The binder, a nanobody, covered a helical face of an Hpt domain-containing protein from Pseudomonas. Glutamates and glutamines lined this surface, interspersed with nonpolar patches of methionine and alanine.

Target sequence: MAGDIDLTSLEQLSRGDTASLQSLLQDLAASNEQDMARLMQLFTQHDVTGLADLAHRVKGGARIIKAQRLIQACEALESACAGLNSAVLTEAVDGLQQAMEQLEQQLAVNLI

Starting binder: EVQLVESGGGLVQAGGSLRLSCAASGSIFIILLRRWYRQAPGKQRELVASIFRSGSTEYVDSVKGRFTISRDNAENTLYLQMNSLKPEDTAVYYCWDLIVGPDYGRYWGQGTQVTVSS

Predicted structure:
Amino acid sequence: MAGDIDLTSLEQLSRGDTASLQSLLQDLAASNEQDMARLMQLFTQHDVTGLADLAHRVKGGARIIKAQRLIQACEALESACAGLNSAVLTEAVDGLQQAMEQLEQQLAVNLI
Amino acid sequence: EVQLVESGGGLVQAGGSLRLSCAASGSIFIILLRRWYRQAPGKQRELVASIFRSGSTEYVDSVKGRFTISRDNAENTLYLQMNSLKPEDTAVYYCWDLIVGPDYGRYWGQGTQVTVSS
């Protein structure tokens, strides 16, 4: 399903080792939680340049784990940051927040 | 300093109900994510339910249809309504919050005991 995390890619990165998979999932969850916090901080500060930079960086990580919903949300935020419409920007920030929330839950159900 | 305090635990017969509360206090800008975890004797702490800043909720399969997570944002209070309780639900229940204040952080409550007798 588009936007879902690709567990096959994660299992390959862990080489099938359960302990390594758990460590990778923990690192992804910690990074995702930090990014969620930073998204809200940048939006509250009206830091449009910071928002574009965050979206670009998060998109890079999302491509590695093939998180399609997250990739699409990051692209929408990058596009919104290039524009002048504050309503479009708010919608893109909300969309990225929701994609990060979905990723967080997917990671949480796979953590011990 | 952020503090989480659970309440509402106790002893209840199987089939009964309890409502847990978790009050968050301190320097809080935004609560990004709130969860209930539980830990039964001799077991690892496990996820029970999540409520996200967006309002979306998620549950583990063993509690779906029986437990409801909710919140009161005006009071920074998290709830867990537990119905149709089973002896297997016996555990210490913890709230967990991801909060932005001066910095962001993950916070645990001290836990509240829930005991379900046969």

All structures and outcomes here were computed, and none was measured in an experiment. Residues are numbered sequentially along each chain, not by an antibody scheme. Each variant carried one or more swaps in the binder and was compared with the reference, the best design up to that point, beginning with the starting binder.

In the variant with R to K at position 35, S to R at 54 and Y to T at 104, the binder's predicted hold was far weaker. In the reference, R35 in CDR1 formed a salt bridge with target E104, S54 in CDR2 hydrogen-bonded to target E101, and Y104 in CDR3 lay against target Q34 and A37. The variant could not be placed reliably on the target, so no contact explained the loss.

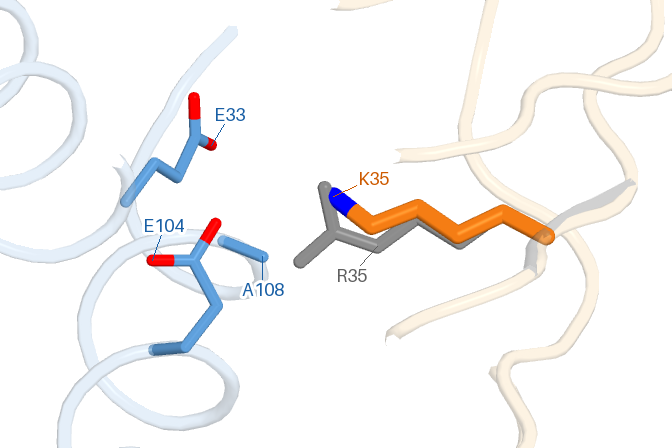
R to K at position 35, overlaid on the earlier pose near target E33, E104 and A108, with the old side chain gray, the new orange and target residues blue. Each close-up shows one of several predicted models, with close polar atoms joined by dashes; only those that persist from model to model count as bonds in the text.

The predicted outcome of L to F at position 33 was essentially no change. This CDR1 leucine touched target E104, and the larger ring also reached target E33 and M36. However, binder L32 lost target M36 and binder R53 lost target M40, so gains and losses may have cancelled. Leucine stayed.

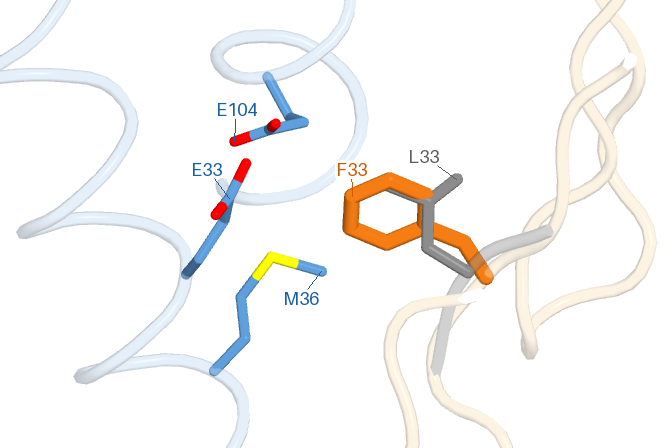
L to F at position 33, with target E33, M36 and E104.

Together, S to R at position 54, E to L at 58 and Y to T at 104 increased predicted affinity. Arginine reached beyond serine's partner, target E101, to lie along Q97 and Q98 and form a salt bridge with D94. Leucine, also in CDR2, kept glutamate's contact with target Q105 and added the nonpolar V109. Threonine traded tyrosine's packing for a hydrogen bond to target Q41. Added positive charge and removed negative charge plausibly suited this acidic face, and all three swaps entered the new reference.

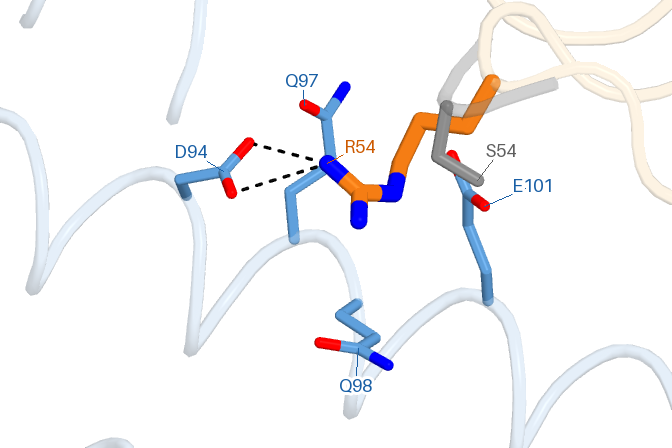
S to R at position 54, with target D94, Q97, Q98 and E101.

With L to D at position 58, the modelled hold was far weaker. Leucine had rested against target Q105 and V109, which aspartate only grazed. A short, charged side chain probably could neither cover this patch nor sit comfortably beside valine, and the swap was dropped.

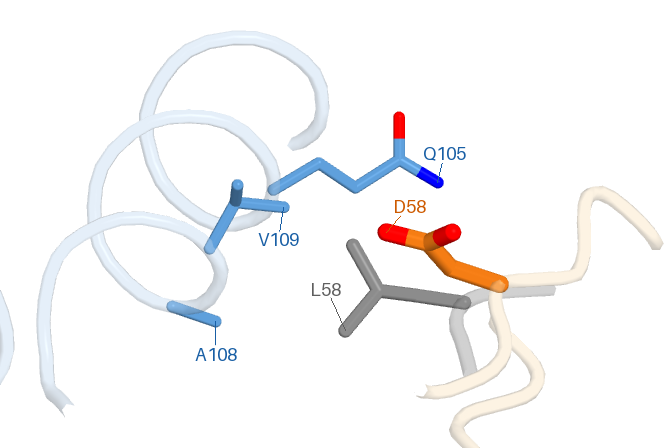
L to D at position 58, with target Q105, A108 and V109.

The outcome of L to T at position 33, L to I at 98 and V to F at 100 was a large loss in predicted engagement. Binder L33 had touched target E104, while in CDR3, L98 met target E33 and V100 met target A37 and Q41. Altered branching and a bulky ring may have spoiled the fit, but no dependable pose emerged to show it. The reference stood.

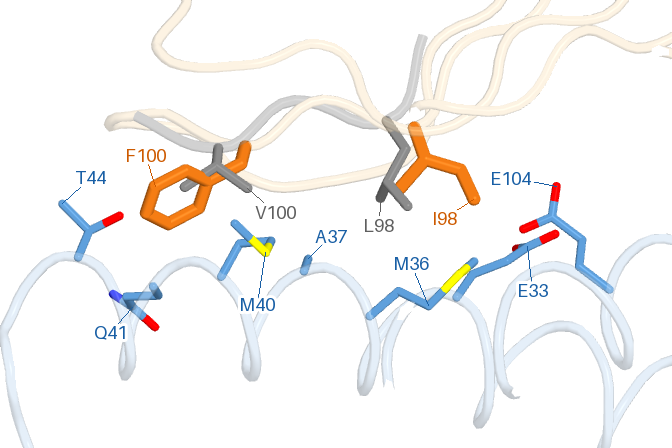
V to F at position 100 and L to I at 98, with target E33, A37, M40 and Q41.

Changing F to L at position 52 sharply decreased computed affinity. The CDR2 ring had spanned target E101, E104 and Q105. Leucine no longer reached target E104, and binder R54 lost its packing against target E101. A broad aromatic face seemed better able to cover these long side chains, so phenylalanine remained.

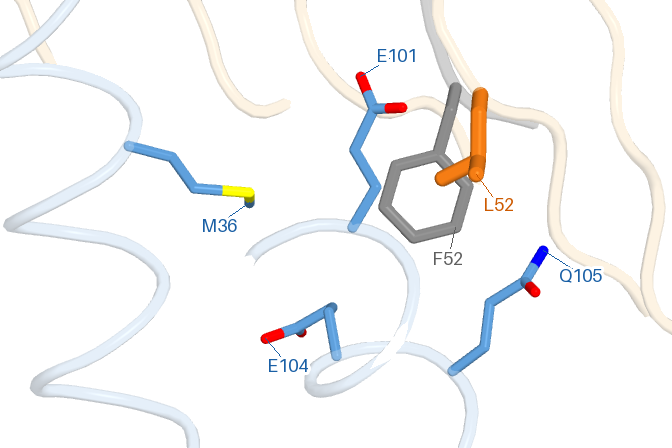
F to L at position 52, with target E101, E104 and Q105.

In the variant with L to G at position 58, V to A at 100 and T to P at 104, the expected hold was much weaker. The original side chains had contacted target Q105, V109, A37 and Q41. Glycine and alanine offer less packing surface, and proline lacks threonine's hydroxyl and constrains the backbone. Without a credible pose the cause remained open, and none was kept.

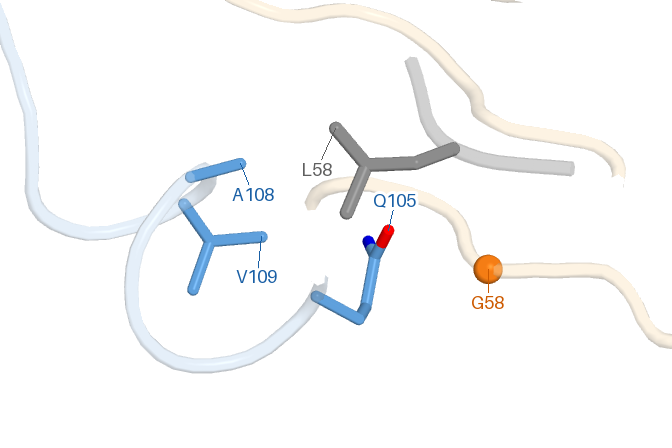
L to G at position 58, with target Q105, A108 and V109.

For R to T at position 34, R to S at 54 and T to Y at 104, predicted engagement came out about the same. Position 34 in CDR1 made no lasting target contact either way. Serine gave up the salt bridge to target D94 but hydrogen-bonded to E101, and tyrosine replaced the hydrogen bond to target Q41 with packing against A37, R38 and Q41. The reference was retained, but the tolerance of these reversions suggested that binder L58 had supplied much of the earlier gain.

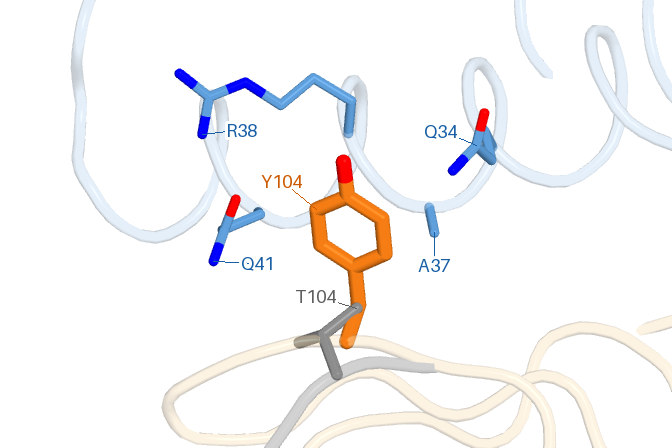
T to Y at position 104, with target Q34, A37, R38 and Q41.

On its own, R to K at position 35 increased predicted affinity. Both residues formed salt bridges with target E33 and E104. The more compact lysine may have let the surfaces settle together, since binder L58 gained target A108 and binder L98 gained target A37. This variant became the reference. It differed from the poorly ranked first variant only by leucine instead of glutamate at 58, showing how much swaps can depend on their background.

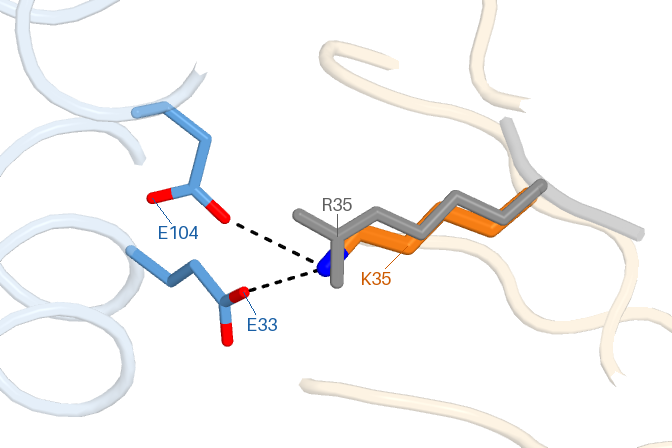
R to K at position 35, with target E33 and E104.

With W to K at position 96, the computed hold was far weaker. The CDR3 tryptophan had leaned against target E33, whereas lysine found no consistent partner on the target. A nearby opposite charge was no guarantee of a salt bridge, and the large ring may also have supported the loop. Tryptophan stayed.

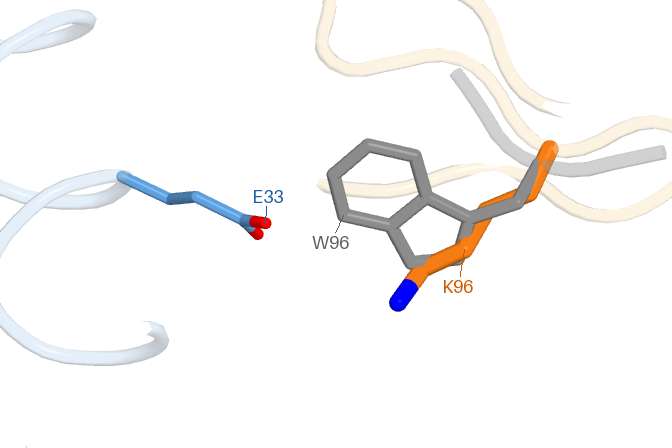
W to K at position 96, with target E33.

The result of I to L at position 30, L to Q at 33 and K to R at 35 was a steep loss in modelled engagement. These CDR1 residues had contacted target M40, E104 and the E33 and E104 pair, respectively. The variant had no trustworthy pose and was discarded. Arginine undid a favorable swap, but its share could not be separated from the altered shape at 30 or the added polarity at 33.

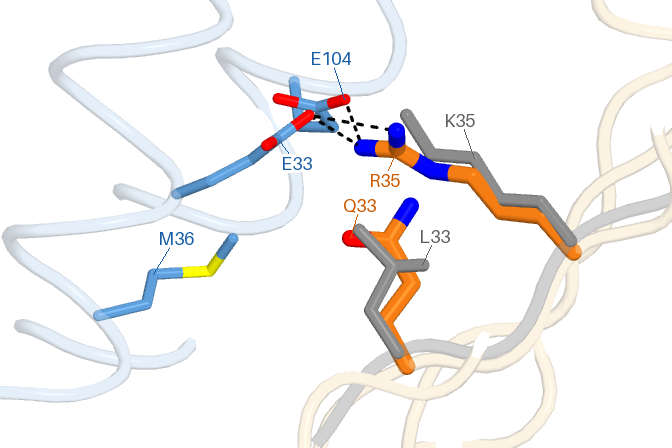
K to R at position 35 and L to Q at 33, with target E33, M36 and E104.

Combining L to I at position 58, L to H at 98 and R to G at 106 greatly decreased predicted affinity. The leucines had covered target Q105, A108, E33 and A37, while R106 in CDR3 formed a salt bridge with target E33 and a hydrogen bond to the backbone of target A30. Glycine has no side chain to stand in for arginine's, though the uncertain pose left all three swaps suspect. None carried forward.

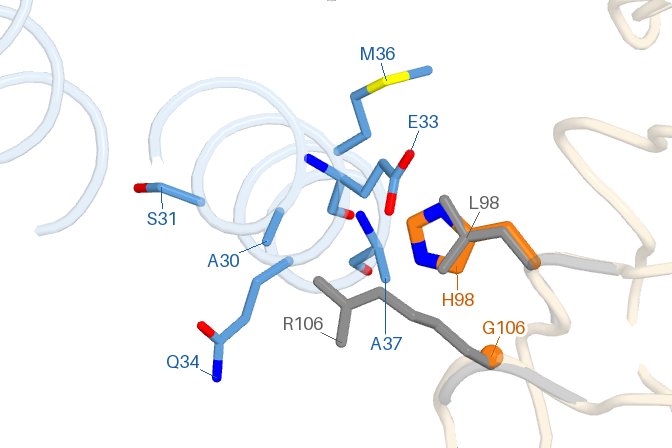
L to H at position 98 and R to G at 106, overlaid on the earlier pose near target A30, E33 and A37.

In the variant with S to I at position 56, the predicted hold was much weaker. This CDR2 serine had hydrogen-bonded to target Q105, which isoleucine scarcely reached. Contacts shifted elsewhere too, with binder I30 losing target M40 and binder F52 gaining target M36. A small polar group apparently suited the glutamine better than a branched hydrocarbon, and serine was kept.

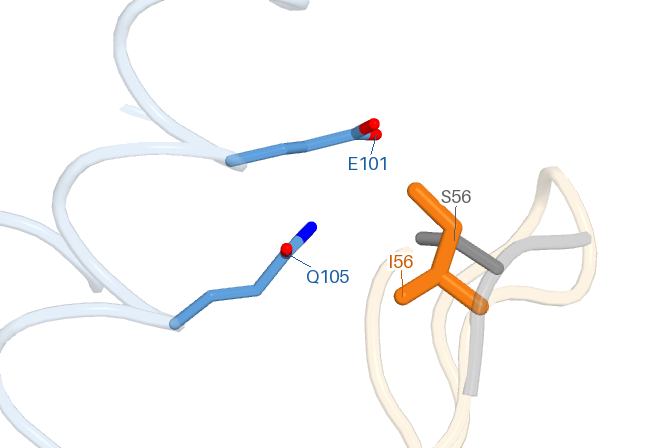
S to I at position 56, with target E101 and Q105.

The outcome of L to R at position 98 was a large loss in computed engagement. Leucine had nestled against target E33 and A37, but with arginine no reliable complex was predicted. Despite the neighboring glutamate, this spot probably called for compact nonpolar packing, so leucine remained.

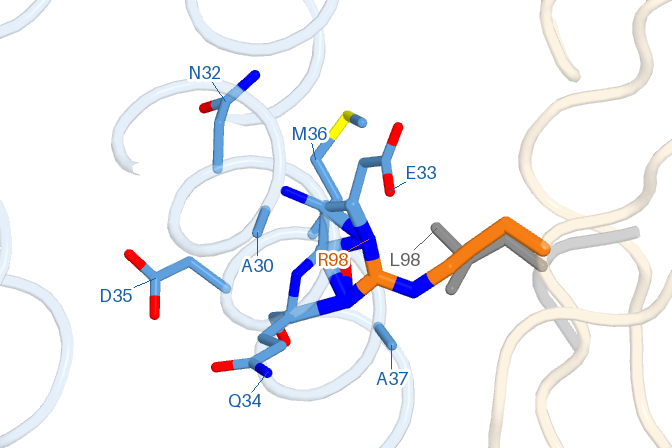
L to R at position 98, with target E33, M36 and A37.

Swapping R to Y at position 54, S to T at 56 and T to L at 104 strongly decreased expected affinity. Tyrosine removed the charge that paired with target D94, threonine added a methyl where serine bonded to target Q105, and leucine replaced a residue that by then only brushed target A37 and Q41. The placement was too uncertain to single out a cause, and the reference stood.

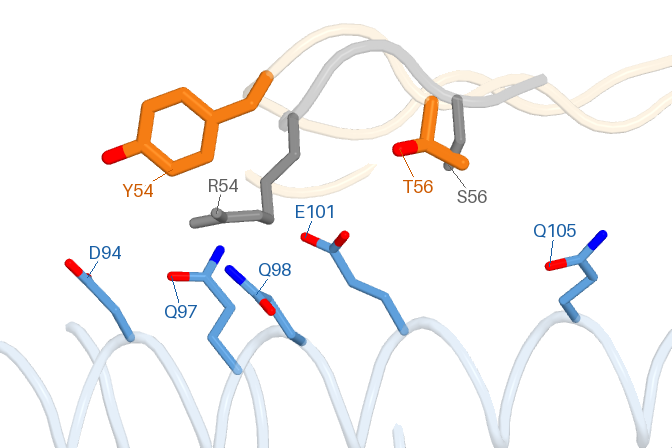
R to Y at position 54 and S to T at 56, with target D94, E101 and Q105.

With L to T at position 32, F to Y at 52 and L to M at 58, the predicted hold was stronger. Threonine in CDR1 kept target M40 but gave up M36 and A37. Tyrosine preserved the ring's packing and added hydrogen bonds to target E104 and the backbone of Q105. Methionine stayed against target Q105 and touched V109 in place of A108. Elsewhere, binder I30 gained target T44 and binder R53 regained target M40. The tyrosine hydroxyl was a plausible contributor, but no swap was tested alone, and all three were carried forward.

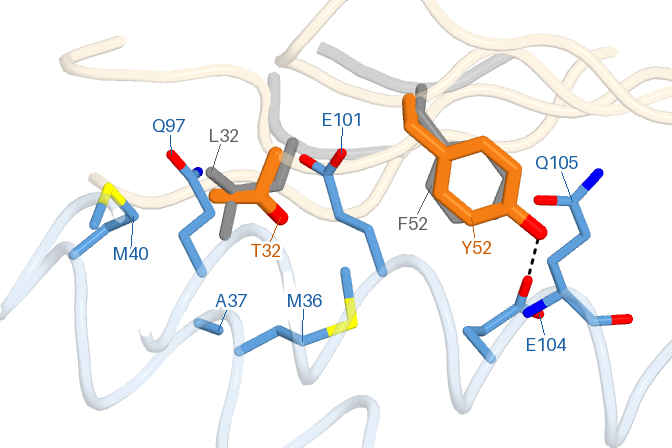
F to Y at position 52 and L to T at 32, with target M40, E101, E104 and Q105.

That variant was the best overall, with predicted binding far better than the start and a confidently modelled interface. It differed from the starting binder in carrying T32, K35, Y52, R54, M58 and T104.

Final binder: EVQLVESGGGLVQAGGSLRLSCAASGSIFIITLRKWYRQAPGKQRELVASIYRRGSTMYVDSVKGRFTISRDNAENTLYLQMNSLKPEDTAVYYCWDLIVGPDTGRYWGQGTQVTVSS

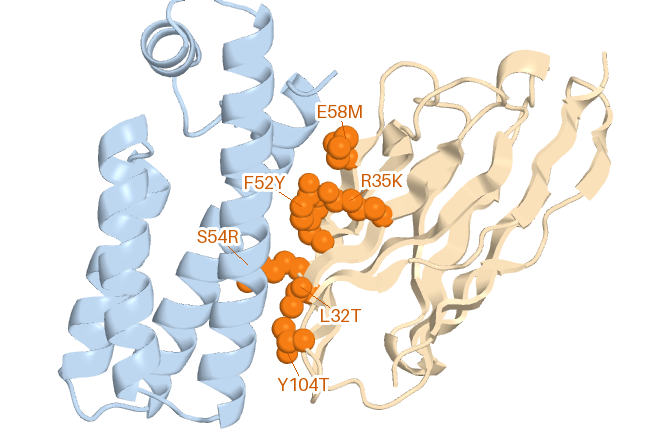
The whole final complex, with the target pale blue, the binder pale orange and side chains that differ from the start as orange spheres.

Against this target, the predictions favored well-placed positive charges surrounded by close packing. Binder position 35 paired with target E33 and E104, with lysine preferred once position 58 was nonpolar. Binder R106 also met target E33, and binder R54 reached target D94, although that bridge appeared dispensable. Around target Q105, the favored binder residues were an aromatic ring at 52, a small hydrogen-bonding serine at 56, and leucine or methionine at 58 extending toward target A108 or V109. Along target E33, A37 and Q41, the best designs retained the binder's hydrophobic W96, L98 and V100. There was some latitude at binder position 33, which accepted leucine or phenylalanine, and at 104, which accepted threonine or tyrosine.

The predictions argued against an acidic residue at binder position 58, loss of the ring at 52, and a bulky nonpolar residue at 56. They also disfavored trading the packing residues at 96 and 98 for positive charges, however acidic the neighboring target surface looked.